# Refining a minibinder against 15-hydroxyprostaglandin dehydrogenase

The target is 15-hydroxyprostaglandin dehydrogenase [NAD(+)] from Myrmicinae.

Target sequence: MDNVESKTAIVTGAGAGIGYHITEDLLRKGAKKVAILDLPVERCYNATVTLQEKFGKERVIFFPIDVTNLEAYNETFKQVIKAFNGLDILVNNAGICNDRCFEQTFAVNVIAVIRGSLLALDYMGKHKGGKGGTIVNVASMAGLGPFCTCPVYCSSKYAVVGFGSSLEVIYR

Starting minibinder, the first reference: DDLEYEAASLVLSIIFSSKDEKEGRVKEIKIKDENGKEIVLVKIFVNKKDGVRIYKIVIFFRRR

Structure prediction before any mutation:
Amino acid sequence: MDNVESKTAIVTGAGAGIGYHITEDLLRKGAKKVAILDLPVERCYNATVTLQEKFGKERVIFFPIDVTNLEAYNETFKQVIKAFNGLDILVNNAGICNDRCFEQTFAVNVIAVIRGSLLALDYMGKHKGGKGGTIVNVASMAGLGPFCTCPVYCSSKYAVVGFGSSLEVIYR
Amino acid sequence: DDLEYEAASLVLSIIFSSKDEKEGRVKEIKIKDENGKEIVLVKIFVNKKDGVRIYKIVIFFRRR
Repeated sequence: MDNVESKTAIVTGAGAGIGYHITEDLLRKGAKKVAILDLPVERCYNATVTLQEKFGKERVIFFPIDVTNLEAYNETFKQVIKAFNGLDILVNNAGICNDRCFEQTFAVNVIAVIRGSLLALDYMGKHKGGKGGTIVNVASMAGLGPFCTCPVYCSSKYAVVGFGSSLEVIYR
Repeated sequence: DDLEYEAASLVLSIIFSSKDEKEGRVKEIKIKDENGKEIVLVKIFVNKKDGVRIYKIVIFFRRR
């Protein structure tokens, strides 16, 4: 019975790649509103305009944000919930591969994912009076096959898997 | 990219394909080229916590 029809969503890293296609498919499947959370750069504005031309300006809205700025991320998350009158789906897709800067890689791939997930659980969680929802953590091993040759990137993706598994334990 | 599009479509079809998944269930989905060779492997883990479904989706793109 579950479907996307009339649901609201946040997709991080939605200005390109898998995040963009997830956003497009959500809209094609009848999502009411999808928030694109990505950097304030021309590629992301263009992606937003393209999707708005296909599905309507009111169904896909760009929220420019660097998800590693955790205070701004908290504020943007609240702004989306207010603008959409709720939130049903969070897609944590933003990610970078920069083995020269492990701190930024972990800030994007791990810390921002954890921050978004905790914000979503705080809003959606039934123990907090929420109505439930869906969190999707996407980890791509592009160009890596079954073995990872980018140690920082791969480590960050395993950390996200570990976070999700540990959440299962906290509120059983 | 065509592989990214197919992966994204698979992710959503799994997440919203209709049924409550059992917690801890692992699904594997393979995308193959025209010769039957595996080019994408998607592993999906699902948990439920406090009325929230949490999907972990790991996508492996095979080198060509």

All structures and binding changes here are computational predictions, not experimental observations.

## Design 1: E4L/L12F/F16R/K56R

Predicted binding is essentially unchanged, so the reference stays. On the binder's first helix, Phe12 reaches further than leucine into the target's hydrophobic patch, adding Val4, Ile89 and Val91. Arg16, however, gives up phenylalanine's packing on Val4 and Ile89, so gain and loss may cancel.

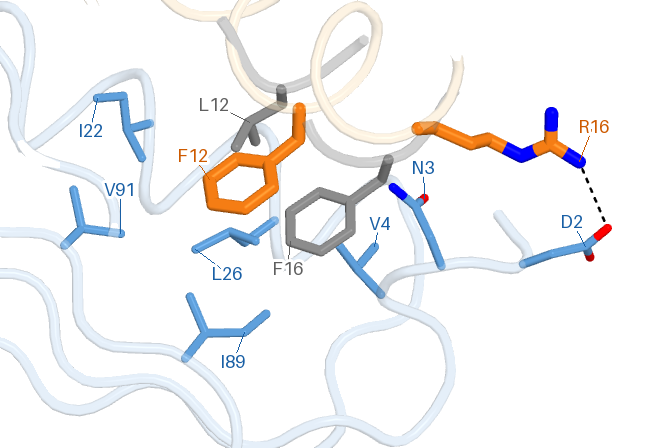
L12F and F16R near target Val4, Leu26 and Ile89, with old side chains gray, new ones orange and target residues blue. Dashes in these pictures mark polar contacts in a single prediction; a bond that most other predictions lack is treated as absent in the text.

## Design 2: E4F/K49Q/I59V/F61W

This design is predicted to bind more weakly. Binder Gln49 loses lysine's packing against target Leu167, Glu168 and Tyr171. On the binder's third strand, the smaller Val59 leaves target Ser140, and Trp61 leaves Ile18 despite new backbone hydrogen bonds. Any of these losses could matter.

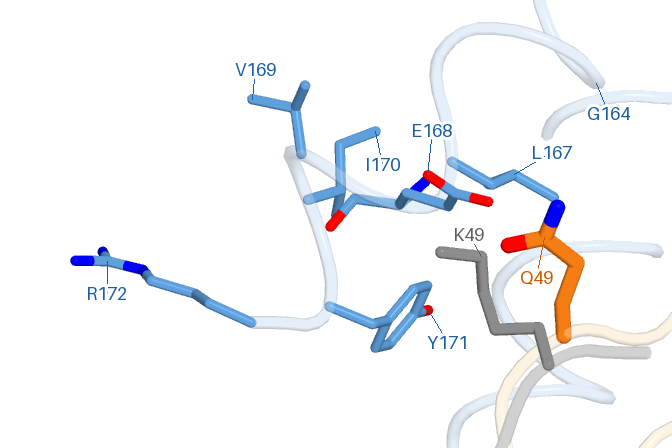
K49Q beside target Leu167, Glu168 and Tyr171.

## Design 3: L12Y/I59L

The modelled interface deteriorates. Binder Tyr12 adds contacts with target Val4 and Lys29, and Leu59 keeps isoleucine's contacts. Farther away, binder Lys49 loses its hydrogen bonds to the target backbone. The local contacts offer no clear explanation.

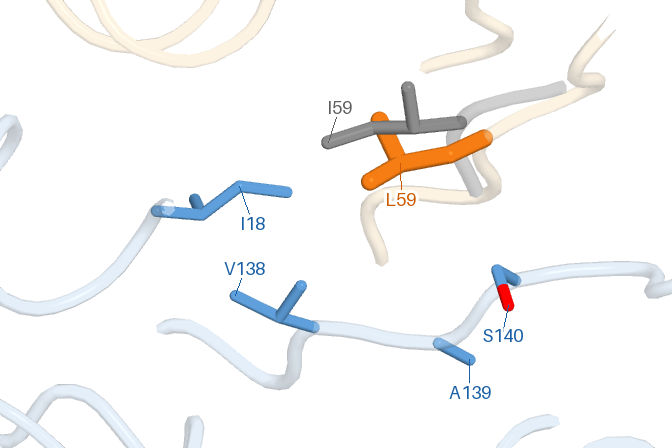
I59L near target Ala139 and Ser140.

## Design 4: V58D

This replacement is predicted to boost binding, and the design becomes the reference. On the binder's third strand, valine rested against target Ala139 and Met141. Aspartate instead forms a salt bridge with target Lys157, and pairing with that positive charge plausibly explains the gain.

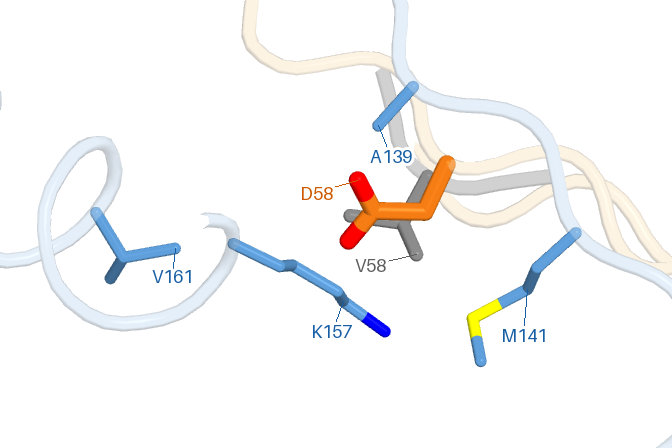
V58D with target Ala139, Met141 and Lys157.

## Design 5: A8E/I54L/Y55W/I57V

The modelled interface deteriorates sharply, and the binder can no longer be placed reliably. In the reference, binder Ala8 sits against target His21 and Ile22, while Ile54, Tyr55 and Ile57 line the target strand around Ile135 and Val136. Added bulk at positions 8 and 55 may disrupt that fit, but no culprit can be singled out.

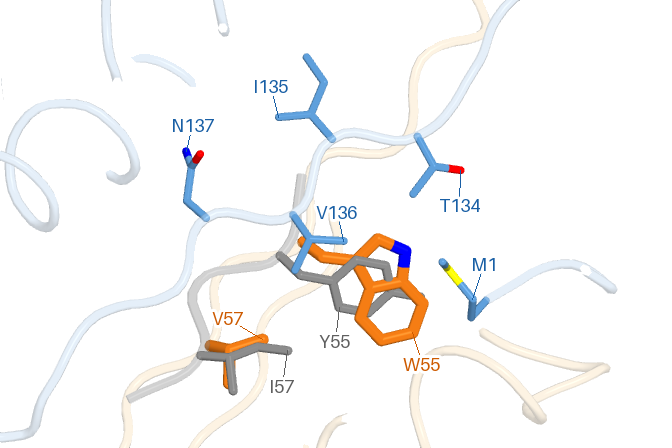
Y55W and I57V with target Thr134, Val136 and Asn137.

## Design 6: Y5F/K49E/Y55H/F61L

Together these are predicted to diminish binding. Binder Phe5 only grazes target His21, His55 loses Thr134, and Leu61 loses Ile18. Binder Glu49 packs against the target helix but brings a negative charge beside its Glu168. Thinner packing and charge repulsion are both possible causes.

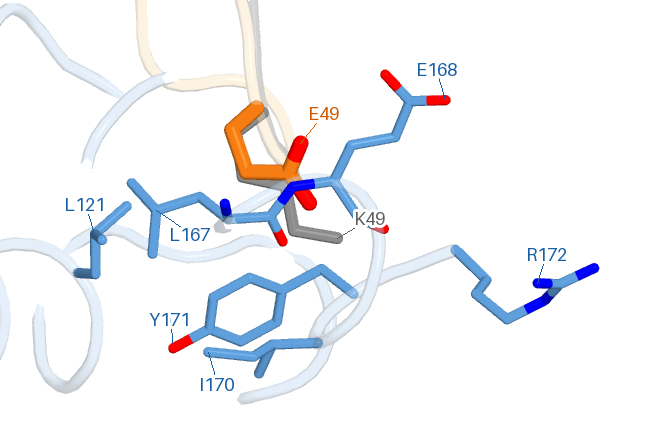
K49E near target Leu167, Glu168 and Tyr171.

## Design 7: Y5E/I57V

This pair is predicted to bind more tightly and becomes the reference. Binder Glu5 keeps tyrosine's contact with target His21 and adds a salt bridge to Arg28, although the like-charged Glu24 is close. Binder Val57 stops packing on target Val136 but retains its backbone hydrogen bonds. The salt bridge is an appealing explanation, though either replacement could be responsible.

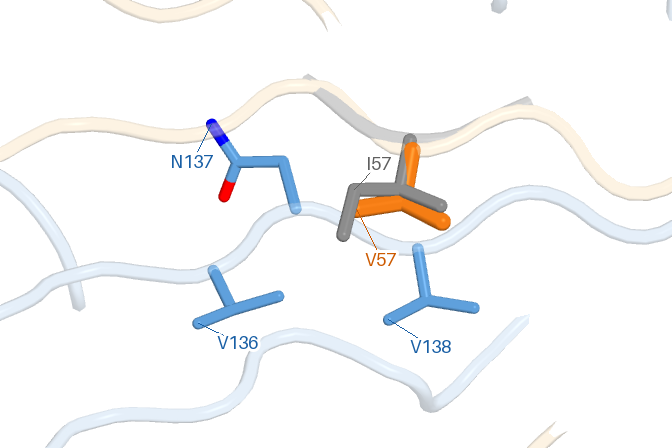
I57V alongside target Val136, Asn137 and Val138.

## Design 8: R53K

The modelled interface holds steady, and the reference is kept. Binder residue 53 hydrogen-bonds to target Gly133 and Ile135 through its backbone, which lysine does just as arginine did, while also preserving the positive charge.

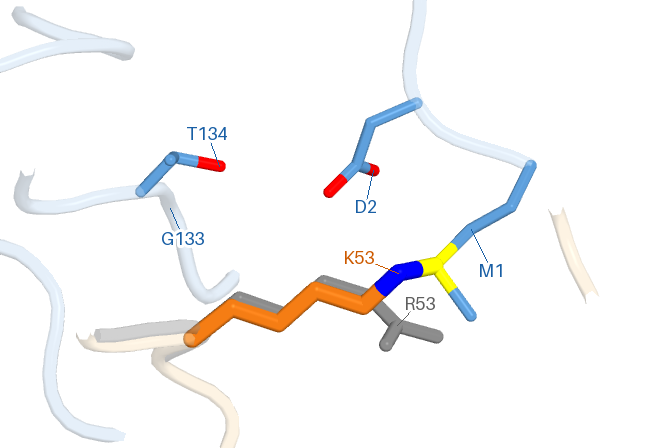
R53K near target Asp2, Gly133 and Thr134.

## Design 9: N47R/R53K

Predicted binding stays about level, so neither replacement is adopted. On the binder's second strand, Asn47 only brushed the target, whereas Arg47 makes a hydrogen bond to target Ser165 and a salt bridge to Glu168. Binder Lys53 keeps the same backbone bonds. The extra contacts bring no evident gain, perhaps because polar groups must shed water to pair.

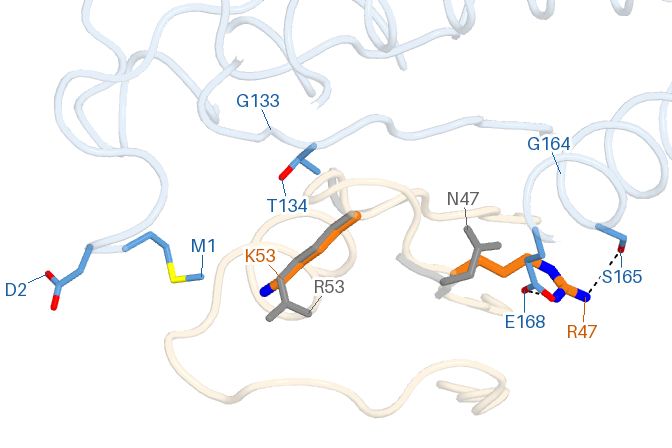
N47R and R53K with target Ser165, Glu168 and Gly133.

## Design 10: A8E/F45L

Weaker binding is predicted. Binder Glu8 still touches target His21 but loses alanine's contact with Ile22, and the neighbouring binder Glu5 comes away from His21. Binder Leu45 makes only glancing contacts where phenylalanine had no lasting ones. A long, charged side chain may fit poorly where the two helices meet.

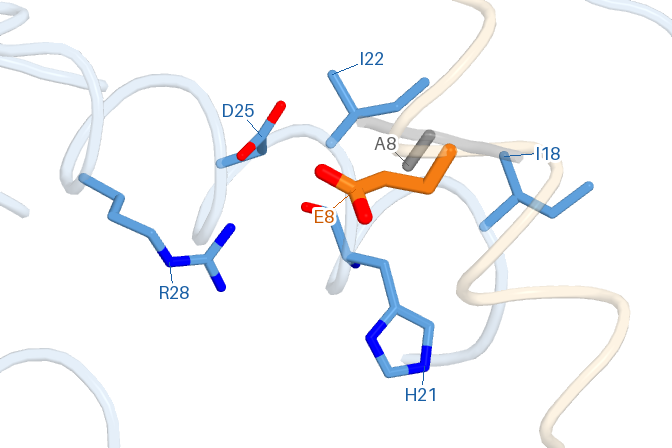
A8E among target His21, Ile22 and Asp25.

## Design 11: L12Y/V57L

These replacements are predicted to diminish binding. Binder Tyr12 trades target Ile22 and Asp25 for Val4 and Lys29, while binder Leu57 picks up Val136. Tyrosine's hydroxyl may suit this largely hydrophobic patch poorly, but the two effects are not separated here.

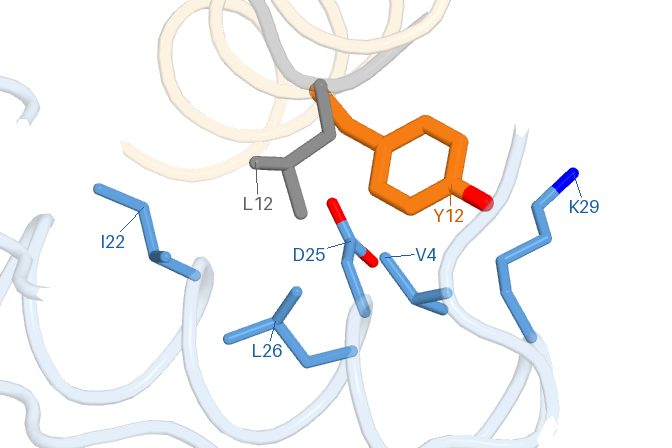
L12Y among target Val4, Ile22, Leu26 and Lys29.

## Design 12: E4L/L12A/K19R/F61H

The design is predicted to bind more weakly. Binder Ala12 no longer reaches target Ile22 or Leu26. Binder His61 gains a hydrogen bond to target Ser140 but surrenders Ile18, which Leu4 now scarcely contacts. Arg19, in a binder loop, has no lasting partner. Reduced hydrophobic packing is a likely contributor.

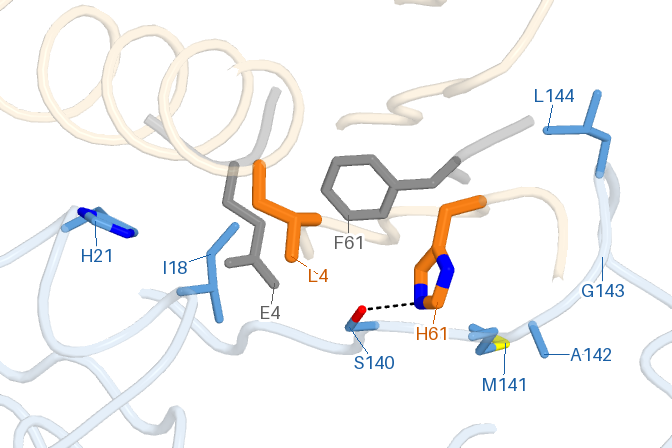
F61H and E4L around target Ile18 and Ser140.

## Design 13: A8L/F16L/F60A/R62V

This combination is predicted to diminish binding severely. Binder Leu16 keeps target Val4 but loses Asn3, Ile89 and Thr134, and Ala60 abandons phenylalanine's packing on target Met141, Gly145 and Pro146. Binder Leu8 swaps target His21 for Ile18, while position 62 remains uninvolved. Removing both aromatic rings probably leaves these surfaces poorly covered.

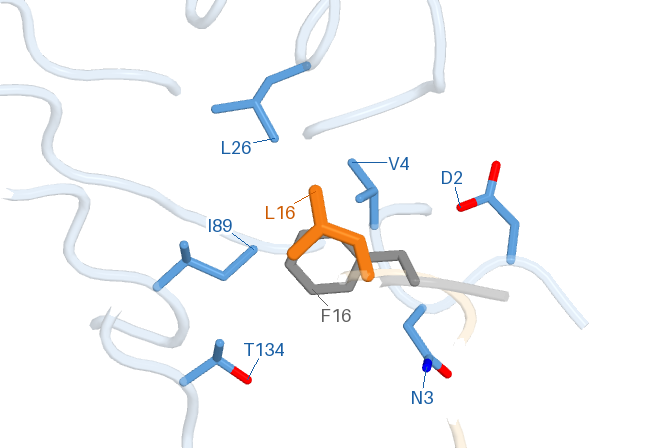
F16L near target Val4, Ile89 and Thr134.

## Design 14: F45L/D50S/G51F/F60L

The modelled interface deteriorates greatly. In the binder loop leading into the third strand, Asp50 hydrogen-bonded to target Lys126 and His127; serine keeps none of this. Binder Phe51 packs on target Lys126 and Gly132 but loses glycine's backbone bond to Gly133, and Leu60 loses Pro146. The turn may depend on aspartate's polar network and glycine's flexibility, although neither is tested alone.

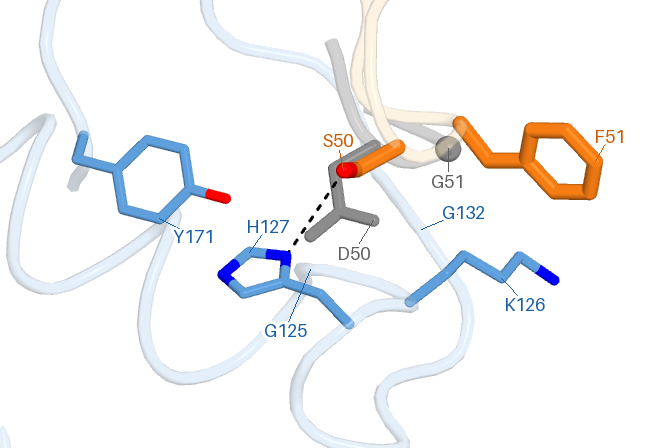
D50S and G51F beside target Lys126, His127 and Gly132.

## Design 15: V57L

Leucine here is predicted to diminish binding. It keeps the backbone bonds and adds packing on target Val136, yet binder Leu12 loses target Ile22 and binder Ile59 loses Ile18. Valine and isoleucine both branch close to the backbone, which suits a strand, so leucine's different shape may unsettle the fit. This replacement could also account for design 11.

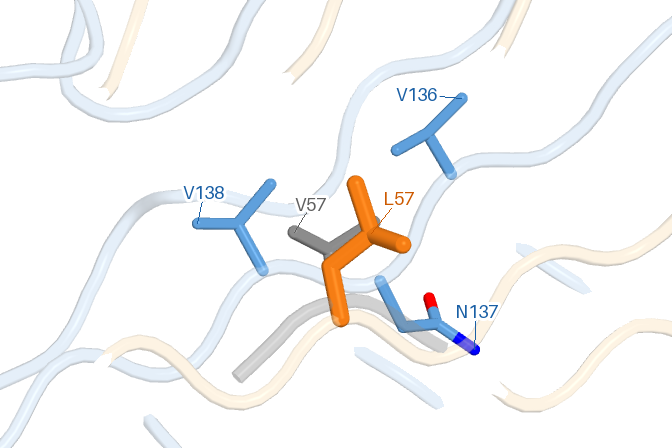
V57L alongside target Val136, Asn137 and Val138.

## Design 16: S9R/S13D/N47R/K49I

The modelled interface improves, making this the new reference. Where the binder's serines made only light contact, Arg9 packs on target Asp25 and Asp13 forms a salt bridge with Lys29, though each also sits near a like charge. Binder Arg47 again engages target Ser165 and Glu168. Binder Ile49 drops lysine's hydrogen bonds but keeps its packing on target Leu167, Glu168 and Tyr171. Since Arg47 brought no clear gain in design 9, the other replacements or their combination probably matter.

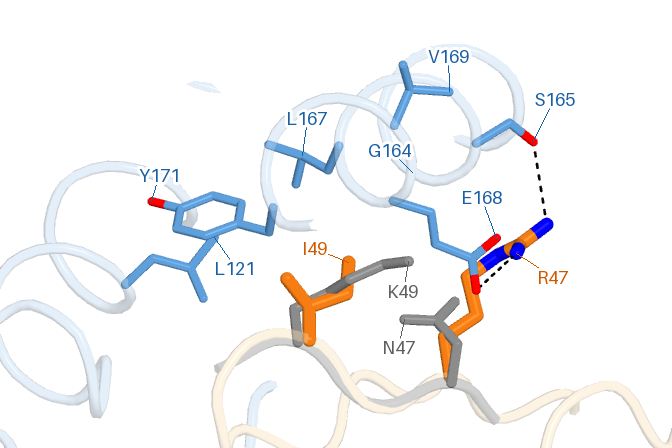
K49I and N47R with target Ser165, Leu167, Glu168 and Tyr171.

## The resulting binder

Design 16 is the best overall and is predicted to bind far more tightly than the start, with a confidently modelled interface. It carries Y5E/S9R/S13D/N47R/K49I/I57V/V58D.

Final sequence: DDLEEEAARLVLDIIFSSKDEKEGRVKEIKIKDENGKEIVLVKIFVRKIDGVRIYKVDIFFRRR

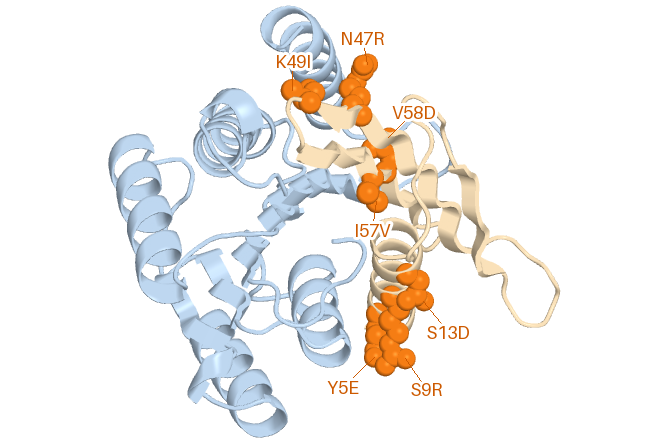
The final complex, with the target pale blue, the binder pale orange and side chains that differ from the start as orange spheres.

## What this target wants from a binder

The predictions favor a binder strand, residues 51 to 61, paired backbone to backbone with target Gly133 through Gly143. They favor keeping Asp50 and Gly51 at its entrance, hydrophobic Val52, Ile54 and Ile59 along it, and aromatic rings at 55, 60 and 61. Position 53 accepts arginine or lysine, while 57 prefers valine to leucine.

On the binder helix, the models favor a small Ala8 against target Ile22, with hydrophobic Leu12 and Phe16 covering the patch around Val4, Leu26 and Ile89. Binder position 49 appears to need packing on target Leu167 and Tyr171 more than a positive charge.

Complementary charges are favored around this core. Binder Asp58 is the only replacement predicted to help on its own, though its salt bridge to target Lys157 is absent from the final model, as is that of binder Glu5 to target Arg28. Binder Asp13 and Arg47 pair with target Lys29 and Glu168, with less certain individual benefit.

The predictions argue against enlarging binder position 8, shrinking 12, stripping the rings from 16 and 60, or remodelling the 50–51 turn, although those lessons all come from combined replacements.